# Substitutions in a minibinder against bleomycin resistance protein

The target is a bacterial bleomycin resistance protein, or possibly one domain of it. The site is a stretch of β-strands and adjoining loops with aromatic, aliphatic and polar side chains.

Target sequence: MKTEFNSIMPVLPSADIERDVTWYKDKTGFEPVFWDNMYAVLNRDNLYLHLQWHADTETDPLLGGSVIRIDVKNIQPLFEEFVQRGTVKADAFKANTPWHTNEFGFFDLNRNAIFIMEG

Starting minibinder, 73 residues: MKVNIRELVEALAEANGISEIRTMHEMAVAIKSLGLEVEIEMEGKKGFLVMSPEVLERLEREVARRAEELKSQ

Folding the sequences together gives this model.
């Protein structure tokens, strides 16, 4: 019997779910579908992103530094939106990278890196 | 009506034979894809979903349908 793959559910670590739910809504347009102090499920258009709480202690470390890349079509309006939201600076856009992408990136409050790319 | 999120997730996971993580994802997709009218209330550290009994029934039915599709593959 062959393994069947269904999906990937990106889950980013968060030290403060309530803080980060507000931050993601304000800075990225990902809105909470539901959340409590331990977990949140966020959504923008067809994308879902999870946040999972960690105490940031020796036995439950906050291991920020996770990276996600969000593939989009028509990136320029989204870049302008993110500049307007204050999430990135107007000079953050990287056109025509060595991989032939257009992209920009930012960090959340837990130092997780999020890139938006088209290419 | 007002339902504790963690209790609902645990109940739906058990009823549908899927994990709590999968249940949370499928609940979110059901709420968004059906346009269900659901509000969130916090009481201290606990989160609650506020919805009509009709909306809860629709949510439960859709999560069950999605769970069954996963198991029938």
């Amino acid at each position: 019997m062959k393994t069947e793959f269904n999906s990937i559910m990106p889950v980013l670590p968060s030290a403060d779910i309530e803080r980060d739910v507000t931050w993601y809504k304000d800075k990225t347009g990902f809105e909470p579908v539901f959340w409590d102090n331990m977990y949140a499920v966020l959504n923008r258009d067809n994308l879902y992103l999870h946040l999972q709480w960690h105490a940031d202690t020796e036995t439950d470390p906050l291991l920020g530094g996770s990276v996600i890349r969000i593939d989009v079509k028509n990136i320029q309006p989204l870049f302008e939106e993110f500049v307007q939201r204050g999430t990135v600076k107007a000079d953050a856009f990287k056109a025509n990278t060595p991989w032939h992408t257009n992209e920009f990136g930012f960090f959340d409050l837990n130092r997780n890196a999020i890139f938006i790319m088209e290419g | 009506m007002k339902v504790n999120i963690r209790e609902l997730v645990e109940a739906l996971a058990e009823a549908n034979g899927i994990s709590e993580i999968r249940t949370m994802h499928e609940m979110a997709v059901a709420i968004k894809s059906l346009g269900l009218e659901v509000e969130i209330e916090m009481e201290g550290k606990k989160g609650f979903l506020v919805m009509s009994p009709e909306v809860l029934e629709r949510l439960e039915r859709e999560v069950a349908r999605r769970a069954e599709e996963l198991k029938s593959q």

All structures and binding outcomes here are computational estimates, and none has been measured. Each candidate is made from the incumbent, the best design so far, and compared with it.

## 1. M24F + V29D

In the binder's second helix, Met24 lies against target Phe34 and Tyr39, and Val29 against Tyr48. What this pair does to predicted binding is weaken it greatly. No reliable pose emerges. Ring bulk or a charge beside Tyr48 could be responsible, and the starting design stays.

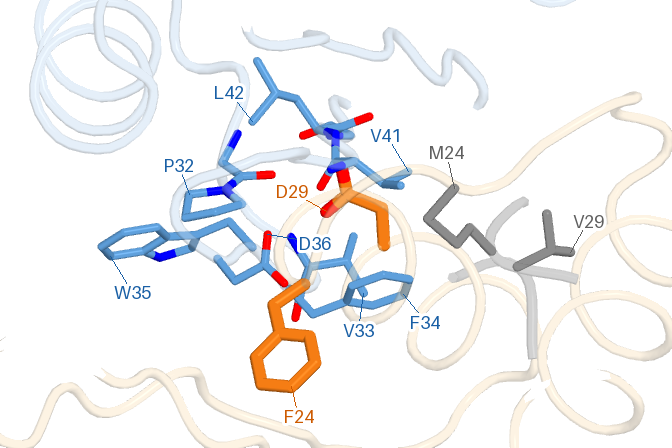
M24F + V29D laid onto the earlier pose, with old side chains gray, new ones orange and target residues, including Val33, Phe34 and Val41, blue. In every panel, a dashed line is a polar contact in that particular model; the text goes by what most predictions agree on, which may be fewer bonds.

## 2. A28Q + Q73N

Ala28, in helix 2, sits among target Val33, Val41 and Tyr48, while terminal Gln73 grazes Glu4 and Asn6. As for this pair, it badly hurts modelled binding. The binder cannot be placed with confidence, perhaps because glutamine overfills alanine's space.

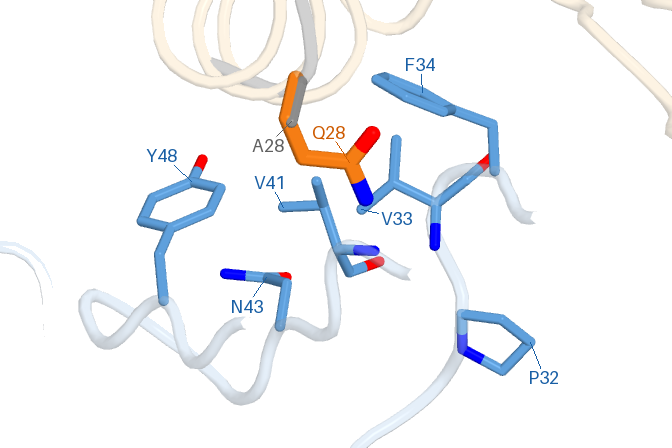
A28Q laid onto the earlier pose, near target Val33, Val41 and Tyr48.

## 3. H25N + K32I

On helix 2, His25 touches target Met9 and Tyr48 and hydrogen-bonds to His50, while Lys32 meets Val33, Asn43 and Tyr48. Relative to the incumbent, the predicted association is far weaker. With no dependable pose, contacts cannot explain the loss.

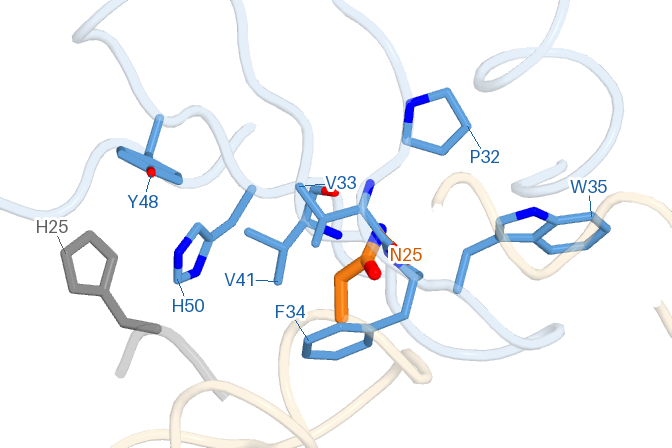
H25N laid onto the earlier pose, near target Tyr48 and His50.

## 4. I21T + M42Q

Ile21 in helix 2 touches target Tyr39, and Met42 in strand 2 touches Trp35 and Asp36. The computed effect on binding is to strengthen it, and both substitutions carry forward. Thr21 now meets target Met9, while Gln42 rests on Trp35 and hydrogen-bonds to its backbone. Satisfying an exposed backbone group plausibly helps, though Thr21 may contribute too.

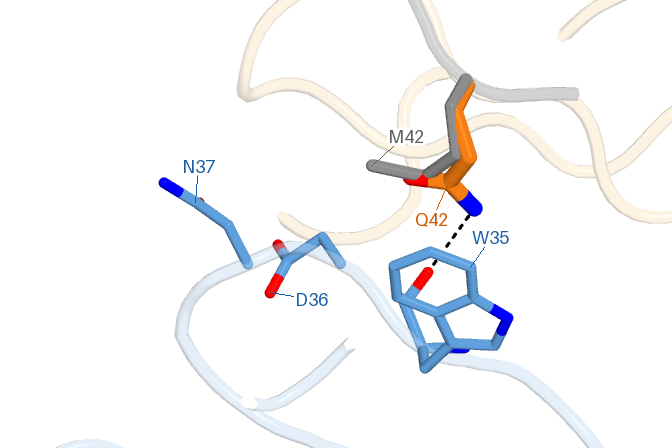
M42Q beside target Trp35, Asp36 and Asn37.

## 5. A28D + Q42M

Binder Ala28 contacts target Val33, Val41 and Tyr48, and Gln42 holds the new bond to Trp35. This pair, for its part, severely hurts predicted binding. No trustworthy pose results. A carboxylate in a largely nonpolar spot is probably costly, and methionine cannot reproduce the amide's bond.

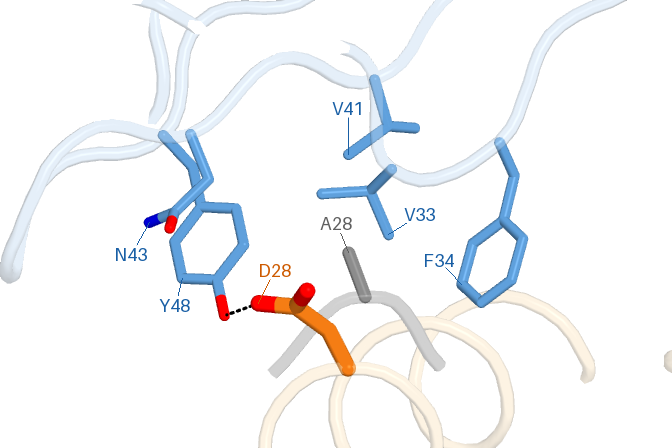
A28D among target Val33, Val41 and Tyr48.

## 6. K32I + Q42G

Binder Lys32 lies across target Val33, Asn43 and Tyr48, and Gln42 bonds to the Trp35 backbone. Against the incumbent, the modelled association is much weaker. Ile32 keeps the same neighbours, but Gly42 makes no stable contact. That points toward position 42, where glycine may also loosen the strand, without clearing Ile32.

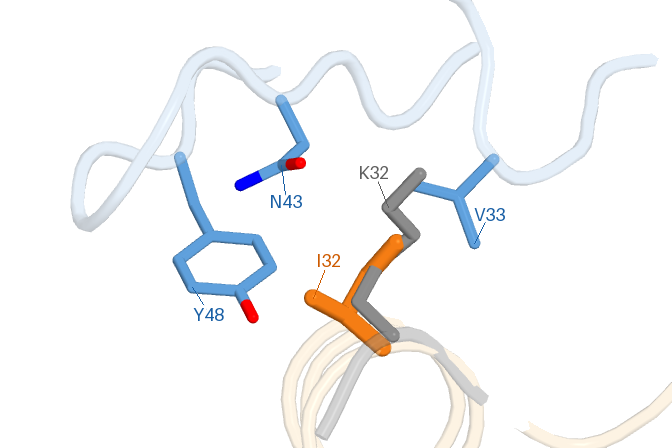
K32I beside target Val33, Asn43 and Tyr48.

## 7. R6S + H25L

In the incumbent, Arg6 of helix 1 forms a salt bridge with target Asp36, and His25 engages Met9, Tyr48 and His50. What these substitutions do to expected binding is weaken it sharply. Ser6 has no lasting contact, and Leu25 keeps only Met9. Losing two polar links at once is a likely cause.

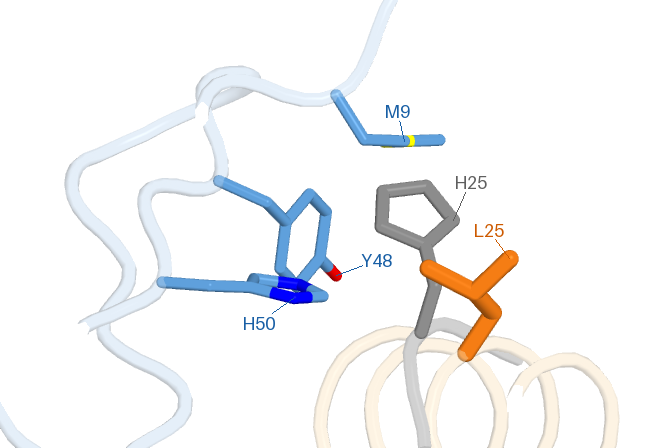
H25L with target Met9, Tyr48 and His50.

## 8. M27L + L70F

Met27 in helix 2 rests on target Phe34, and Leu70 in helix 3 on Asn6. In this case, the pair hurts computed binding considerably. Both new residues keep those partners, yet binder His25 loses its hydrogen bond to target His50. The altered shapes may shift the helix enough to break it.

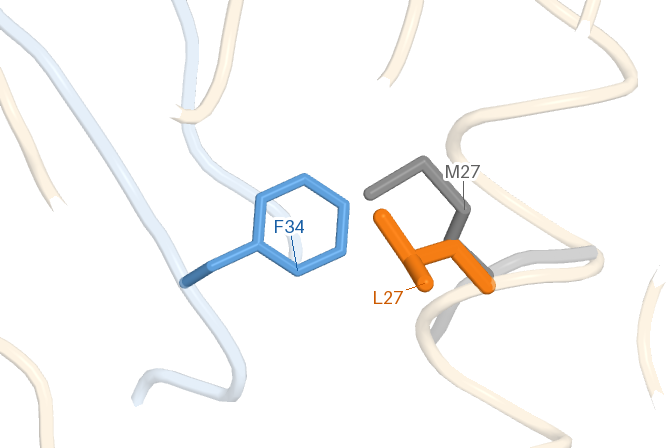
M27L against target Phe34.

## 9. E20P + I40N

Glu20, early in helix 2, has no regular target contact, while Ile40 in strand 2 touches target Val33, Phe34 and Trp35. Relative to the incumbent, the predicted association strengthens, and this candidate takes over. Asn40 keeps Phe34 and adds a hydrogen bond to the Trp35 backbone. Pro20 also stays off the target but may steady the start of the helix, so either change could account for the gain.

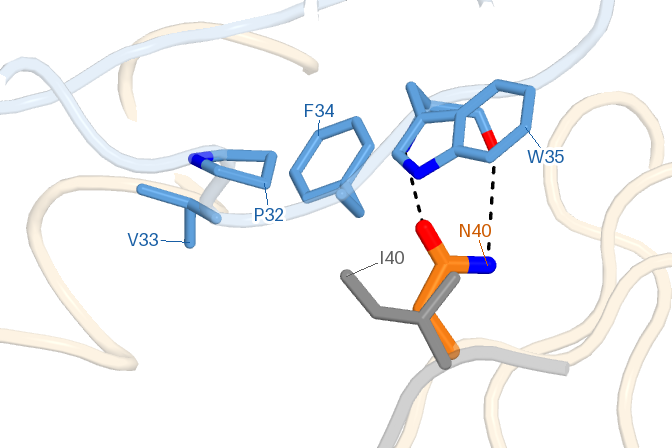
I40N alongside target Val33, Phe34 and Trp35.

## 10. M24F + H25Y

Binder Met24 covers target Phe34 and Tyr39, and His25 touches Met9 and Tyr48 while bonding to His50. The effect on modelled binding is a large loss. Phe24 additionally reaches target Val41, but Tyr25 loses His50 entirely. The extra nonpolar contact apparently cannot make up for that, and the larger rings may crowd the interface.

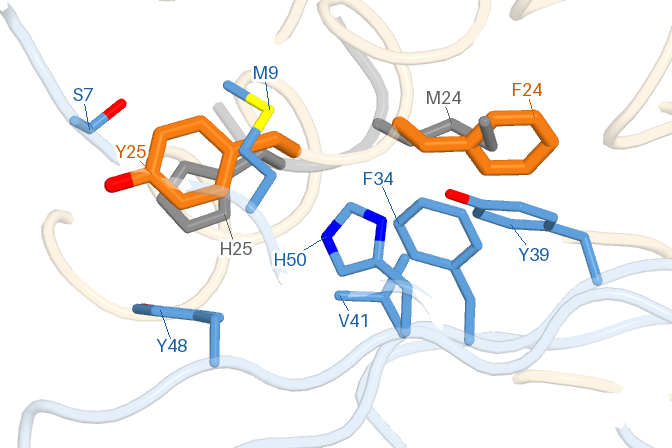
M24F + H25Y with target Met9, Phe34, Tyr39, Val41, Tyr48 and His50.

## 11. A28E + K45I

Binder Ala28 faces target Val33, Val41 and Tyr48, and loop residue Lys45 touches Asn37. As for predicted binding, this pair damages it heavily. Glu28 keeps alanine's neighbours and hydrogen-bonds to target His50, while Ile45 only brushes Asp36 and Asn37. Meanwhile, binder His25 loses its own bond to His50, and Arg22 loses its hold on target Ser7 and Met9. Glutamate seems to gain one bond by displacing established interactions.

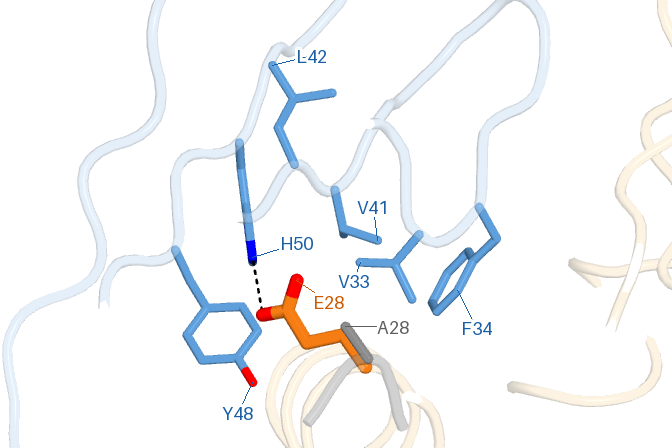
A28E among target Val33, Val41, Tyr48 and His50.

## 12. A28V + Q42V

Binder Ala28 nestles against target Val33, Val41 and Tyr48, and Gln42 bonds to Trp35. Compared with the incumbent, the computed association is far weaker. No credible pose is found. Even valine may be too large at 28, although removing the amide at 42 confounds that reading.

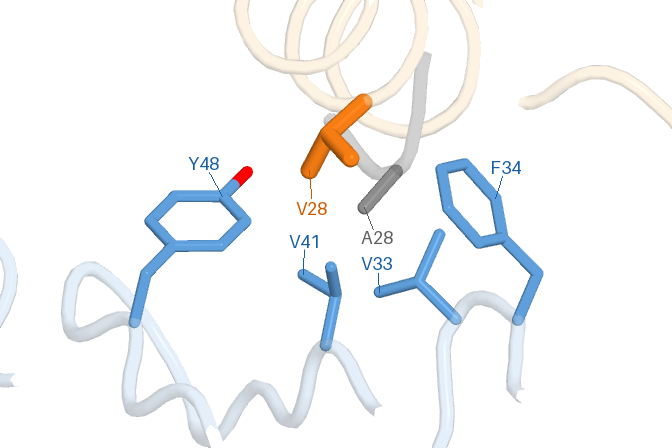
A28V near target Val33, Phe34, Val41 and Tyr48.

## 13. H25N + Q42M

Binder His25 and Gln42 hydrogen-bond to target His50 and the Trp35 backbone, respectively. What replacing them does to predicted binding is weaken it. Asn25 preserves the His50 bond and Met9 contact but loses Tyr48. Met42 touches Trp35 and Asp36 without the backbone bond, and binder Leu49 leaves target Phe34. Keeping the His50 bond is evidently not enough to offset these losses.

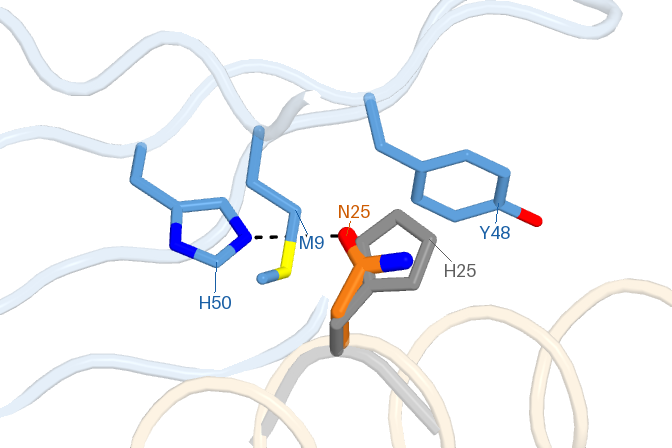
H25N beside target Met9, Tyr48 and His50.

## 14. R6Y + Q73Y

Binder Arg6 now has a salt bridge to target Asp36, a hydrogen bond to Asn37 and contact with Met38, while Gln73 skims Glu4. The two tyrosines, for their part, hurt modelled binding. Tyr6 keeps only Asp36, with a hydrogen bond, and Tyr73 remains marginal near Glu4 and Asn6. Arginine's charge and reach probably suit this patch better.

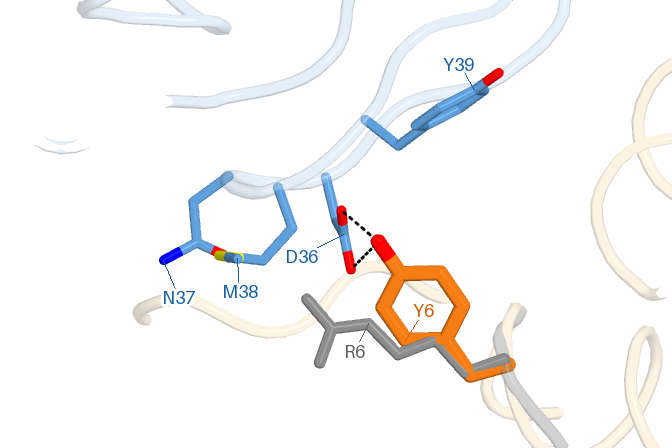
R6Y near target Asp36, Asn37 and Met38.

## 15. R22D + H25R

In helix 2, Arg22 hydrogen-bonds to target Ser7 and touches Met9, while His25 meets Met9, Tyr48 and His50. Relative to the incumbent, the expected association weakens greatly. Asp22 scarcely reaches Met9, Arg25 retains Met9 alone, and binder Leu49 loses target Phe34. Aspartate may be too short for its place, and arginine too long for histidine's.

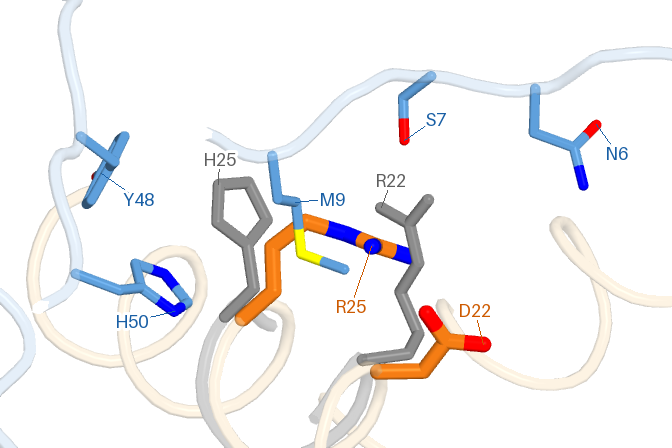
R22D + H25R with target Ser7, Met9, Tyr48 and His50.

## 16. K32Q + Q42K

Binder Lys32 spans target Val33, Asn43 and Tyr48, and Gln42 bonds to the Trp35 backbone. The computed effect on binding is to weaken it. Gln32 keeps its neighbours and adds a hydrogen bond to Asn43. Lys42 still touches Trp35 and gains a salt bridge to target Glu18 and a hydrogen bond to Asn37. However, its backbone bond to Trp35 is gone, and binder Lys45 loses Asn37. The location of polar contacts seems to matter more than their number.

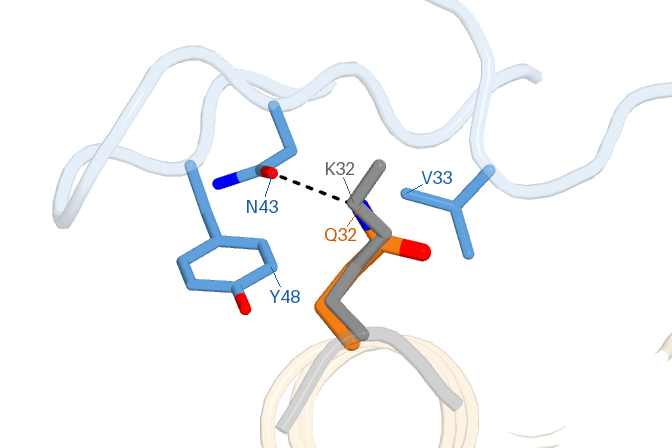
K32Q against target Val33, Asn43 and Tyr48.

## 17. E14K + R22Q

Glu14 in helix 1 makes no consistent target contact, while Arg22 bonds to target Ser7 and touches Met9. In this case, the pair helps predicted binding, and both substitutions are kept. Gln22 makes the same contacts as arginine, and Lys14 stays clear of the target, so the contacts do not explain the gain.

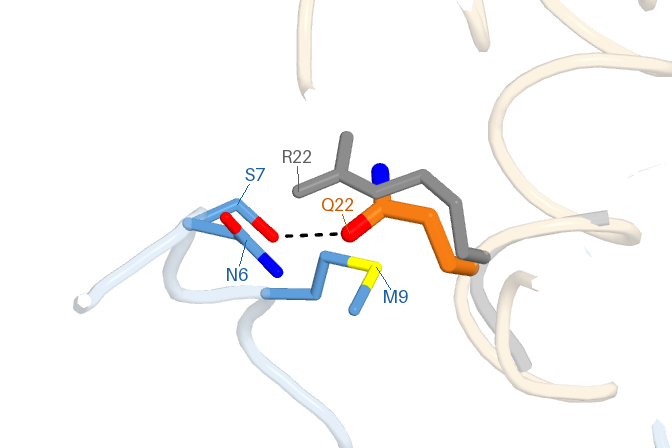
R22Q beside target Asn6, Ser7 and Met9.

## 18. M24K + N40F

Binder Met24 lies on target Phe34 and Tyr39, and Asn40 touches Phe34 and bonds to the Trp35 backbone. Against the incumbent, the modelled association is weaker, and neither substitution is kept. Lys24 retains both aromatic neighbours, and Phe40 touches Phe34 and Trp35 without the bond. Binder Gln42 also loses its Trp35 bond and Leu49 its Phe34 contact, although Lys45 gains a backbone-to-backbone bond with target Asn37. The bulky ring may displace the strand, and the charge at 24 may add a cost.

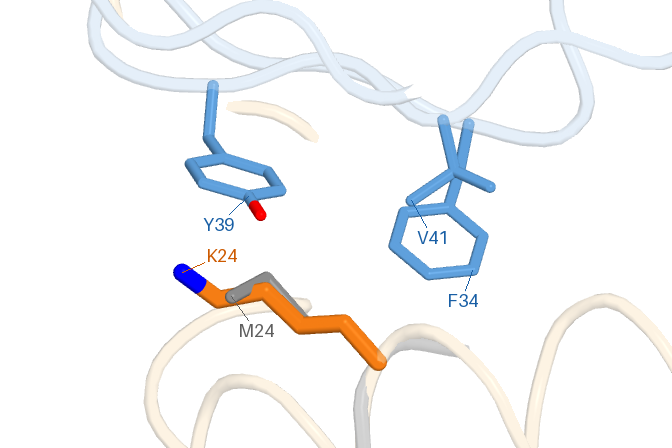
M24K with target Phe34, Tyr39 and Val41.

## The resulting design and what the target favors

Candidate 17 is the best overall, carrying E14K + E20P + I21T + R22Q + I40N + M42Q. Its predicted binding is far better than the starting design's, and its interface is modelled with confidence.

Final sequence: MKVNIRELVEALAKANGISPTQTMHEMAVAIKSLGLEVENEQEGKKGFLVMSPEVLERLEREVARRAEELKSQ

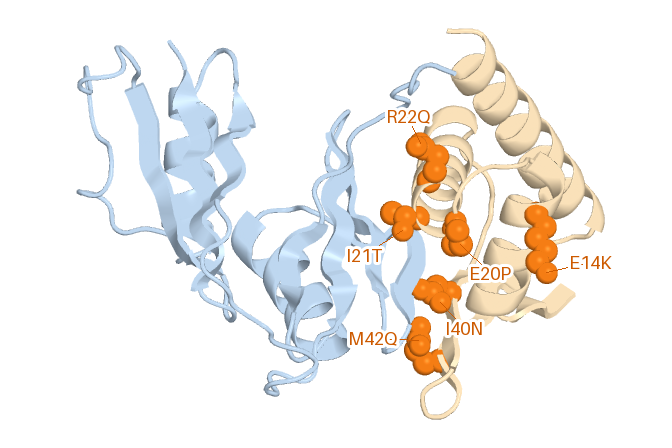
The final complex, with the target pale blue, the binder pale orange and side chains that differ from the start as orange spheres.

Because the substitutions come in pairs, preferences at single positions are inferences. Helix 2 carries much of the interface. There the predictions favor a very small residue, Ala28, against target Val33, Val41 and Tyr48, along with His25, which combines a bond to target His50 with contact on Met9 and Tyr48. They also favor keeping flexible, nonpolar methionines at binder positions 24 and 27 over target Phe34, the long Lys32 across Val33, Asn43 and Tyr48, and a polar residue at 22 that can reach Ser7.

On strand 2, the predictions favor amides at 40 and 42 that hydrogen-bond to the backbone of target Trp35. Binder Ile5, Ile31 and Leu49 complete the nonpolar cover of Phe34, and Arg6 is preferred to the alternatives tried, although in the final model it only touches target Met38.

The predictions argue against bulk or charge at 28, large rings at 24, 25 or 40, and new contacts gained at the expense of the hydrogen bonds to target His50 and Trp35.